Tuning a minibinder against Crl

The target is the sigma factor-binding protein Crl from Pseudaeromonas.

Target sequence: MSAMHPNGRHTQDAFMQLGPYLRPEQSDSQRYFFDCLEVCLNLKHEPELREFWGWWLELTPCDSGFAMKSEFGLFSKEGIWEACTPPAKHKAALGASRQQFLGRLEALLTKWQMALVESRPAPASQPDEQPSAEPA

Starting minibinder: PPSRKEIVEAMKIIFQIIIEEYPDLDADELFILFLKYALEVLKDVDSEKVYNYARRLFIHFYRLYRQ

Computed backbone of the complex, before any changes:
Amino acid sequence: MSAMHPNGRHTQDAFMQLGPYLRPEQSDSQRYFFDCLEVCLNLKHEPELREFWGWWLELTPCDSGFAMKSEFGLFSKEGIWEACTPPAKHKAALGASRQQFLGRLEALLTKWQMALVESRPAPASQPDEQPSAEPA
Amino acid sequence: PPSRKEIVEAMKIIFQIIIEEYPDLDADELFILFLKYALEVLKDVDSEKVYNYARRLFIHFYRLYRQ
């Protein structure tokens, strides 16, 4: 067992600074959840009902730093990530978007002398909602 | 509880206020402020619902703001 995990408040603040991707209501010291909406599927719908191709990414602490799970998918009008394969025409843009975030994340973790370890790809469902007492 | 249209209108007003007060912030910084104000104004609405609306509406409003 390693005591490499940084102070939860400092970690959450730093992850917030990587961009507007961290979901504070779905994050705590045991799990950090990020997502990004990139390509609108249905622009002719009312803006608040639009669905987006994008990605999500989950970090869990481990001995060497953080274990990572991530998926591309569809952010539905119900606010749920669905495991749908994005159209081929969007794969490059979605990949570039996630890679840019991963670059910033890896740079931050390197400053903390921590590794980012890829775990199994996440299943089709979103991680469970968890109430958090630690606001952004 | 506020209707869908009432939530949208509140968020439109919030967006208009923040772009006038903070014209030099980039999109990421503006969204963080937008979400903060949306959660405060709509504290009687479920926070995950506010978040989901805020994300979608910000993308729309910001695209219009940038032309």

All structures here are modelled, and every effect on binding is predicted from them rather than measured.

1. Problem: What does R4W, in the binder's first helix, do to the starting design? Solution: It is predicted to destabilize the complex severely. Arg4 forms a salt bridge with the target's Glu48 and lies against Leu49, whereas the variant has no reliable binding mode. Tryptophan offers bulk but no charge, so the lost pairing is a likely cause.

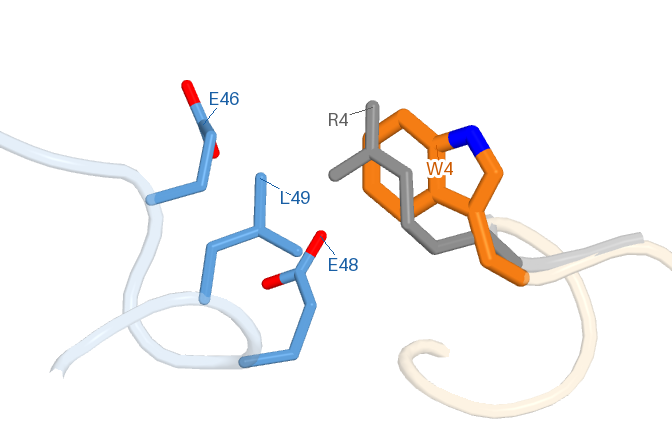
R4W overlaid on the parent's pose near target Glu46, Glu48 and Leu49, with the old side chain gray, the new one orange and the target's residues blue. Each close-up shows one of several predicted models, with close polar atoms joined by dashes; the text follows the consensus of the predictions, so the two can differ.

2. Problem: How does R56I, in the third helix, compare with the parent? Solution: It comes out far behind in the prediction. Arg56 hydrogen-bonds to the target backbone at Glu48, Ser76 and Lys77 while touching Arg50 and Phe52. Isoleucine's side chain cannot donate hydrogen bonds, which may be why the variant cannot be placed with confidence.

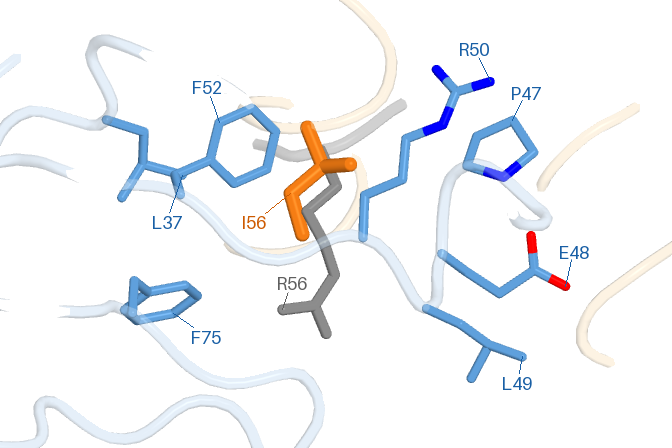
R56I among target Glu48, Arg50, Phe52 and Phe75.

3. Problem: What happens with a small polar residue at the same position, R56T? Solution: The modelled interface deteriorates sharply, and the docking becomes uncertain. Threonine has a hydroxyl, but it is probably too short to reach the target backbone groups that arginine engages.

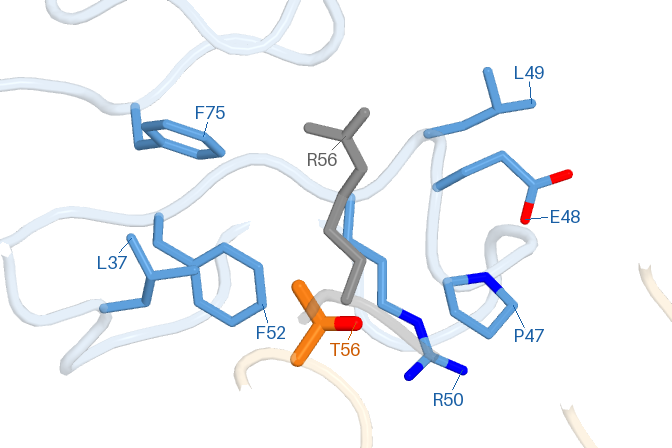
R56T near target Glu48, Arg50 and Phe52.

4. Problem: How does a charge reversal in the first helix, K5D, fare? Solution: It scores far below the parent, with no dependable pose. Lys5 has no steady contact with the target, so the contacts do not explain this. One possibility is that added negative charge is unwelcome near the target's Glu46 and Glu48.

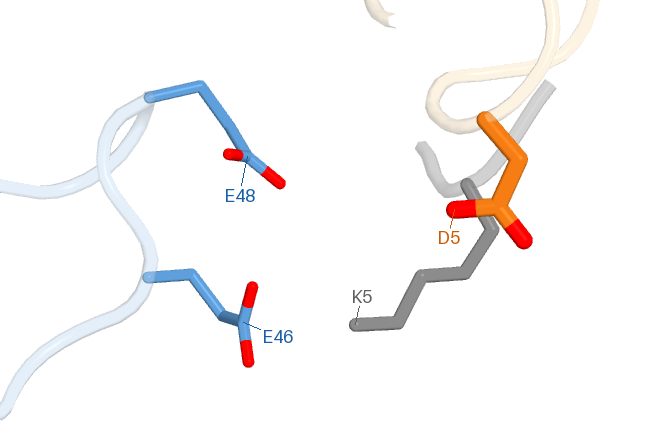
K5D with target Glu46 and Glu48.

5. Problem: What follows from S47D, in the third helix? Solution: The prediction is essentially level, and the parent stays. Ser47 touches the target's Glu25, and aspartate keeps that contact while bringing like charges together. Any repulsion appears mild, perhaps because Glu25 lies in a loop that can adjust.

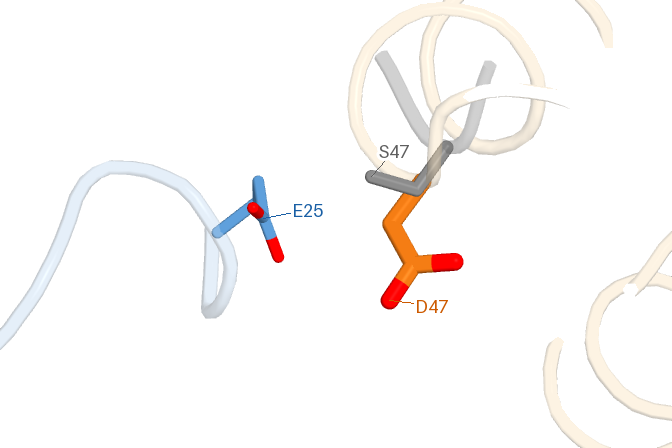
S47D beside target Glu25.

6. Problem: Does an aromatic ring suit position 56, as in R56Y? Solution: The variant falls far behind in the prediction and finds no convincing placement. Tyrosine is long and can donate a hydrogen bond, but its rigid, neutral ring presumably cannot mimic arginine's approach to the target backbone.

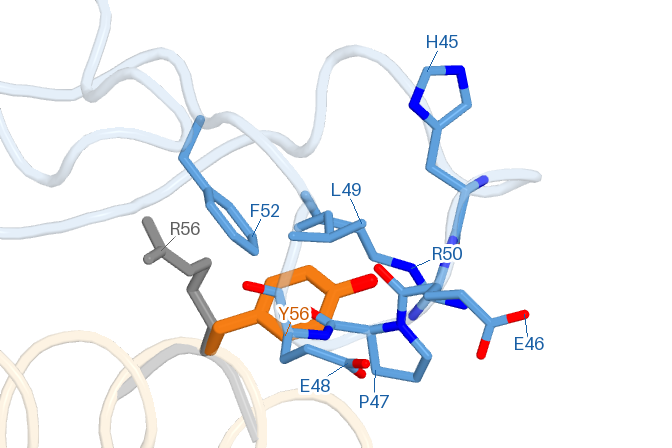
R56Y overlaid on the parent's pose near target Pro47, Glu48, Arg50 and Phe52.

7. Problem: What do R4N in the first helix and I59V in the third do together? Solution: The pair is predicted to destabilize the complex greatly, leaving its geometry unclear. Asparagine cannot reproduce Arg4's salt bridge with the target's Glu48, and valine shortens a side chain that rests on the target's Leu37 and Phe52. Either loss, or both, could be responsible.

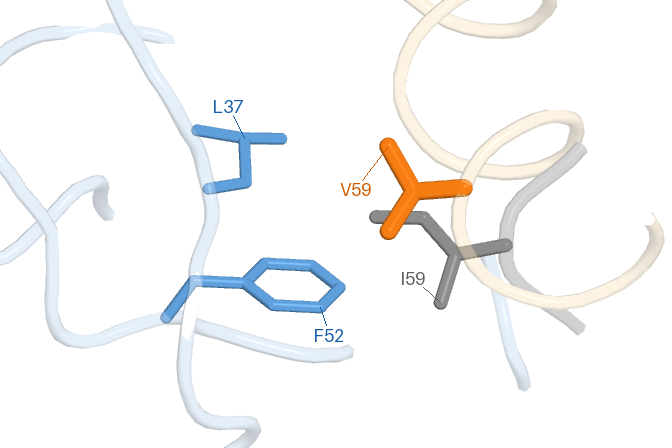
I59V beside target Leu37 and Phe52.

8. Problem: How does R56L perform? Solution: It scores far below the parent, without a trustworthy pose. Leucine suits helices and could in principle nestle against the target's Phe52, but its side chain offers nothing to backbone oxygens. Hydrophobic contact alone seems insufficient here.

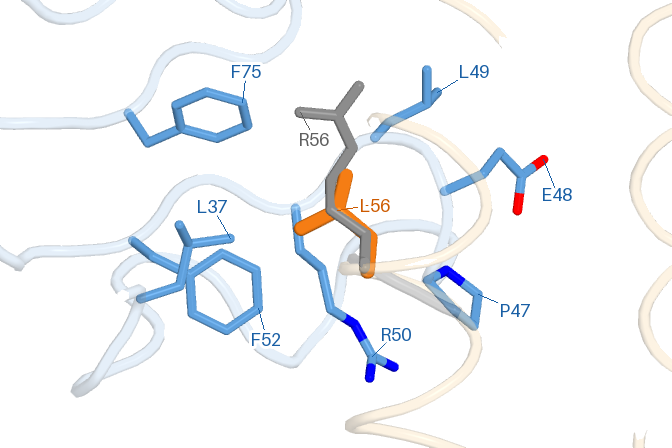
R56L overlaid on the parent's pose near target Glu48, Phe52 and Phe75.

9. Problem: What is the effect of R55Q, also in the third helix? Solution: The modelled interface improves, and this variant becomes the parent. Arg55 only leans on the target's Leu37. Glutamine keeps that contact and adds hydrogen bonds to the target's Arg23 and Asp35, while the binder's Tyr51 gains one to the backbone of target Leu22. An amide both donates and accepts hydrogen bonds, which plausibly suits a spot between opposite charges.

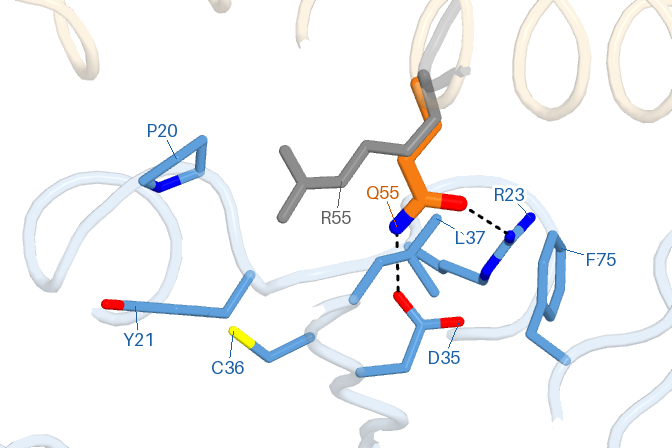
R55Q among target Arg23, Asp35 and Leu37.

10. Problem: With Gln55 in place, what does R56H do? Solution: The modelled interface deteriorates badly, and no clear binding mode emerges. Histidine is shorter than arginine and mostly uncharged at neutral pH, so it probably cannot maintain the bonds to the target backbone at Glu48, Ser76 and Lys77.

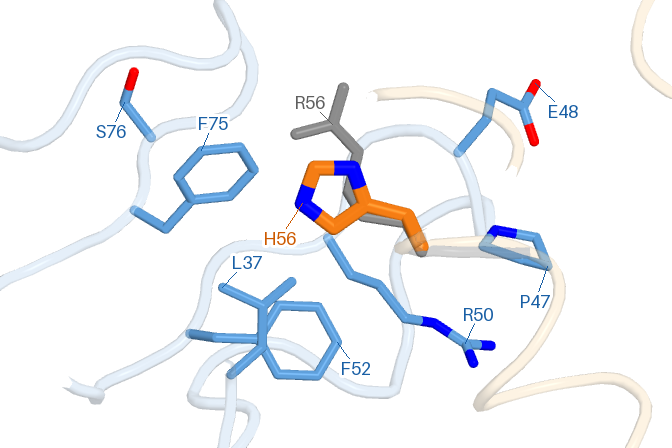
R56H overlaid on the parent's pose near target Glu48, Phe52 and Ser76.

11. Problem: How does D28A, in the second helix, turn out? Solution: It comes out behind in the prediction. In this parent, Asp28 touches the target's Pro20 and forms a salt bridge with its Arg104. Alanine holds no steady contact, suggesting that the acidic side chain helps secure this helix.

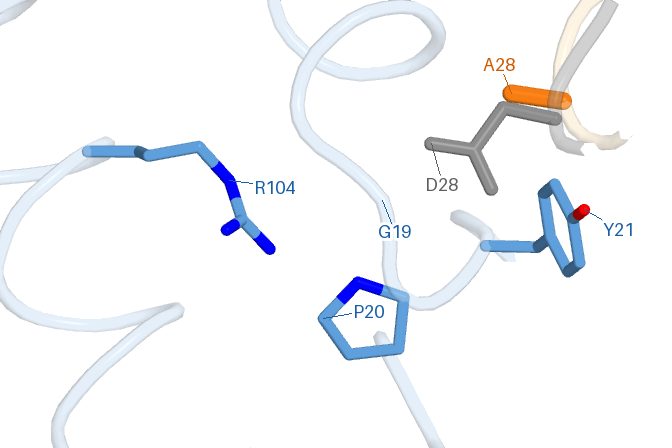
D28A near target Pro20 and Arg104.

12. Problem: What happens when F31S in the second helix accompanies N52D in the third? Solution: The combination scores far below the parent and cannot be docked reliably. Serine removes the ring that covers the target's Pro20, and aspartate replaces an amide that hydrogen-bonds to the target's Arg23. An acid might seem a natural partner for arginine, but this round cannot separate the two effects.

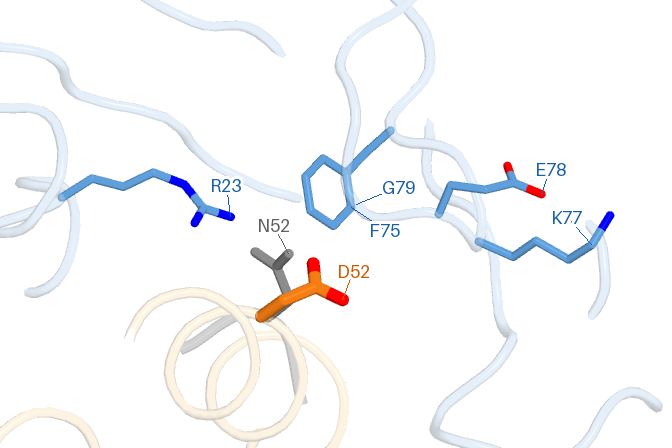
N52D overlaid on the parent's pose near target Arg23, Phe75 and Glu78.

13. Problem: How do R4Y and the third-helix mutation Y51F fare together? Solution: A large destabilization is predicted, with the pose left in doubt. Position 4 loses the charge that pairs with the target's Glu48. Phenylalanine keeps a ring that could lie along the target's Arg23 and Pro24, but lacks Tyr51's hydroxyl for bonding to the Leu22 backbone. Neither mutation can be blamed alone.

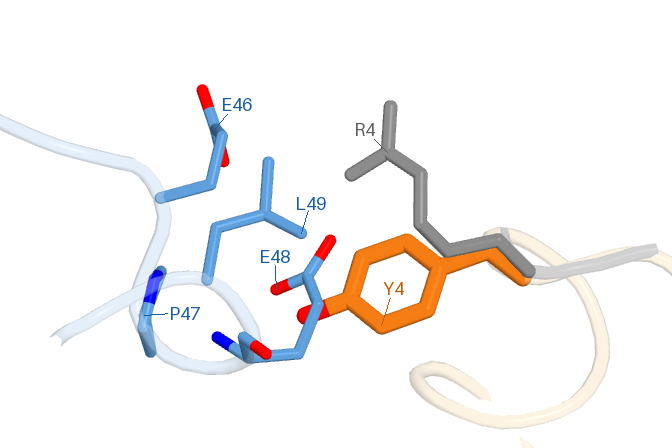
R4Y overlaid on the parent's pose near target Glu46, Glu48 and Leu49.

14. Problem: What does R56K do to the parent? Solution: It is predicted to stabilize the complex and is carried forward. Lysine keeps the hydrogen bonds to the target backbone at Ser76 and Lys77, and trades the one at Glu48 for one at Arg50. It still touches Glu48 and Phe52, and now meets Phe75. The site appears to want a long, flexible chain with a positive tip, and lysine's compact tip may fit more neatly than arginine's.

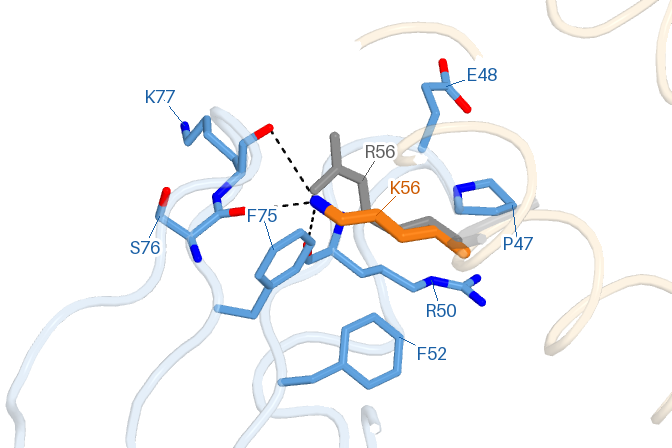
R56K among target Arg50, Phe52, Phe75, Ser76 and Lys77.

15. Problem: What comes of E6Q, in the first helix? Solution: The prediction hardly moves, so the parent is kept. Neither glutamate nor glutamine makes steady contact with the target, and removing this charge seems to matter little.

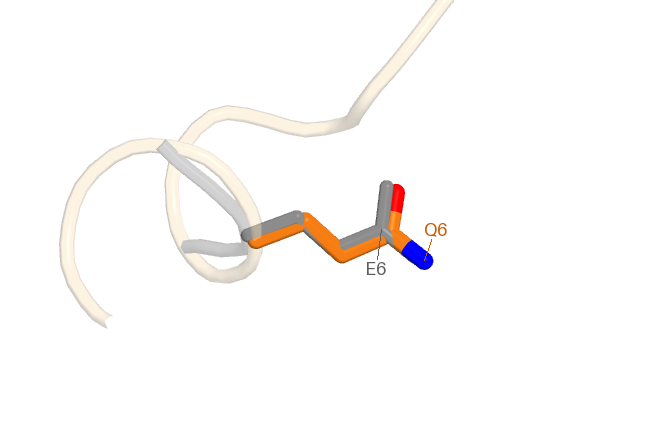
E6Q, with no target residue close enough to be drawn.

16. Problem: How does the combination of F31H and Q55K compare? Solution: It comes out ahead in the prediction and becomes the parent. His31 lies against the target's Pro20, as phenylalanine does. Lys55 gives up glutamine's bond to the target's Arg23, but forms a salt bridge with Asp35, hydrogen-bonds to the Pro20 and Asp35 backbone, and stays against Leu37. The binder's Ile32 also gains contact with target Gly19 and Pro20, and its Leu35 with Pro20. Lysine's new bonds and a snugger second helix may both contribute, though neither mutation is tested alone.

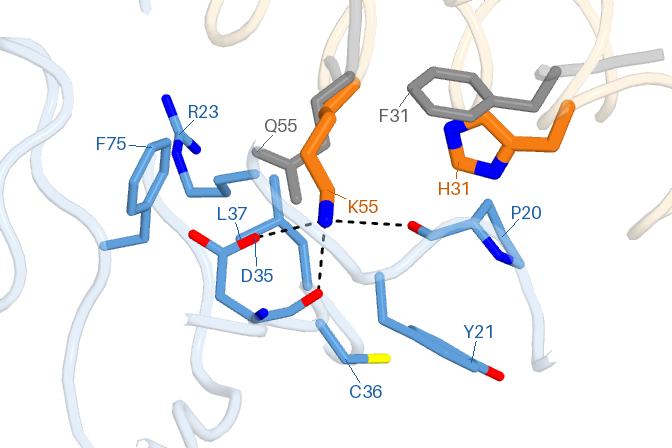
Q55K and F31H near target Pro20, Arg23, Asp35 and Leu37.

17. Problem: What results from H31Y together with H60R, in the third helix? Solution: The modelled interface deteriorates steeply, and the arrangement becomes uncertain. His31 contacts the target's Pro20, while His60 touches its Pro47 and hydrogen-bonds to its Arg50. Arginine might be repelled by Arg50, or tyrosine might crowd Pro20, but the cause is not isolated.

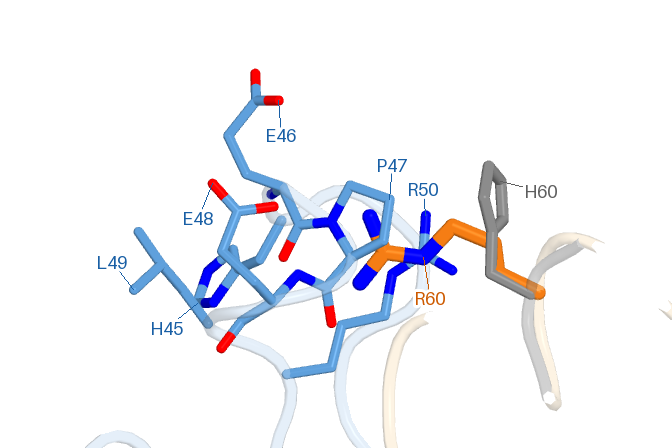
H60R overlaid on the parent's pose near target Pro47, Glu48 and Arg50.

The best design is the parent from round 16, which carries F31H, R55K and R56K. It scores far above the starting design, and its interface is predicted with confidence.

Final sequence: PPSRKEIVEAMKIIFQIIIEEYPDLDADELHILFLKYALEVLKDVDSEKVYNYAKKLFIHFYRLYRQ

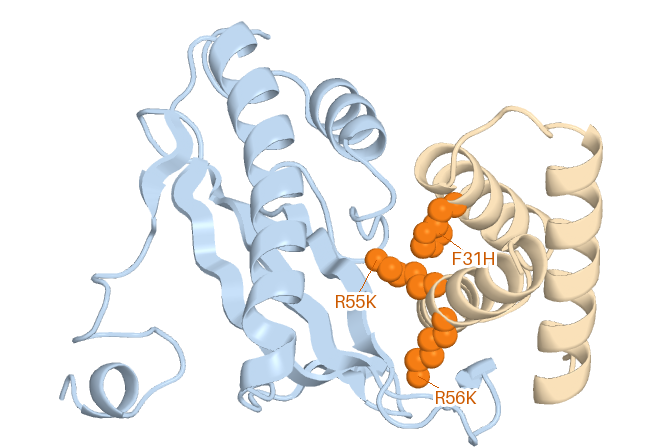
The final complex, with the target pale blue, the binder pale orange and the side chains that differ from the start as orange spheres.

Against Crl, the predictions favor long, positive side chains at binder positions 55 and 56. At 56, lysine does best and arginine next, each reaching the target backbone around Ser76 and Lys77, while aliphatic, short polar and ring-bearing replacements all fare far worse. At 55, glutamine beats arginine, so charge alone seems insufficient. The best design uses lysine there to engage the target's Asp35, although it arrives alongside His31.

The predictions also favor keeping the binder's Arg4 opposite target Glu48 and its Asp28 opposite target Arg104, and avoiding an acid at position 5. Evidence from paired mutations more tentatively supports a phenylalanine or histidine ring at 31 over target Pro20, and retaining the binder's polar Tyr51, Asn52 and His60, with hydrophobic Ile59 against target Leu37 and Phe52. Positions 6 and 47 tolerate the substitutions tried, with no predicted gain.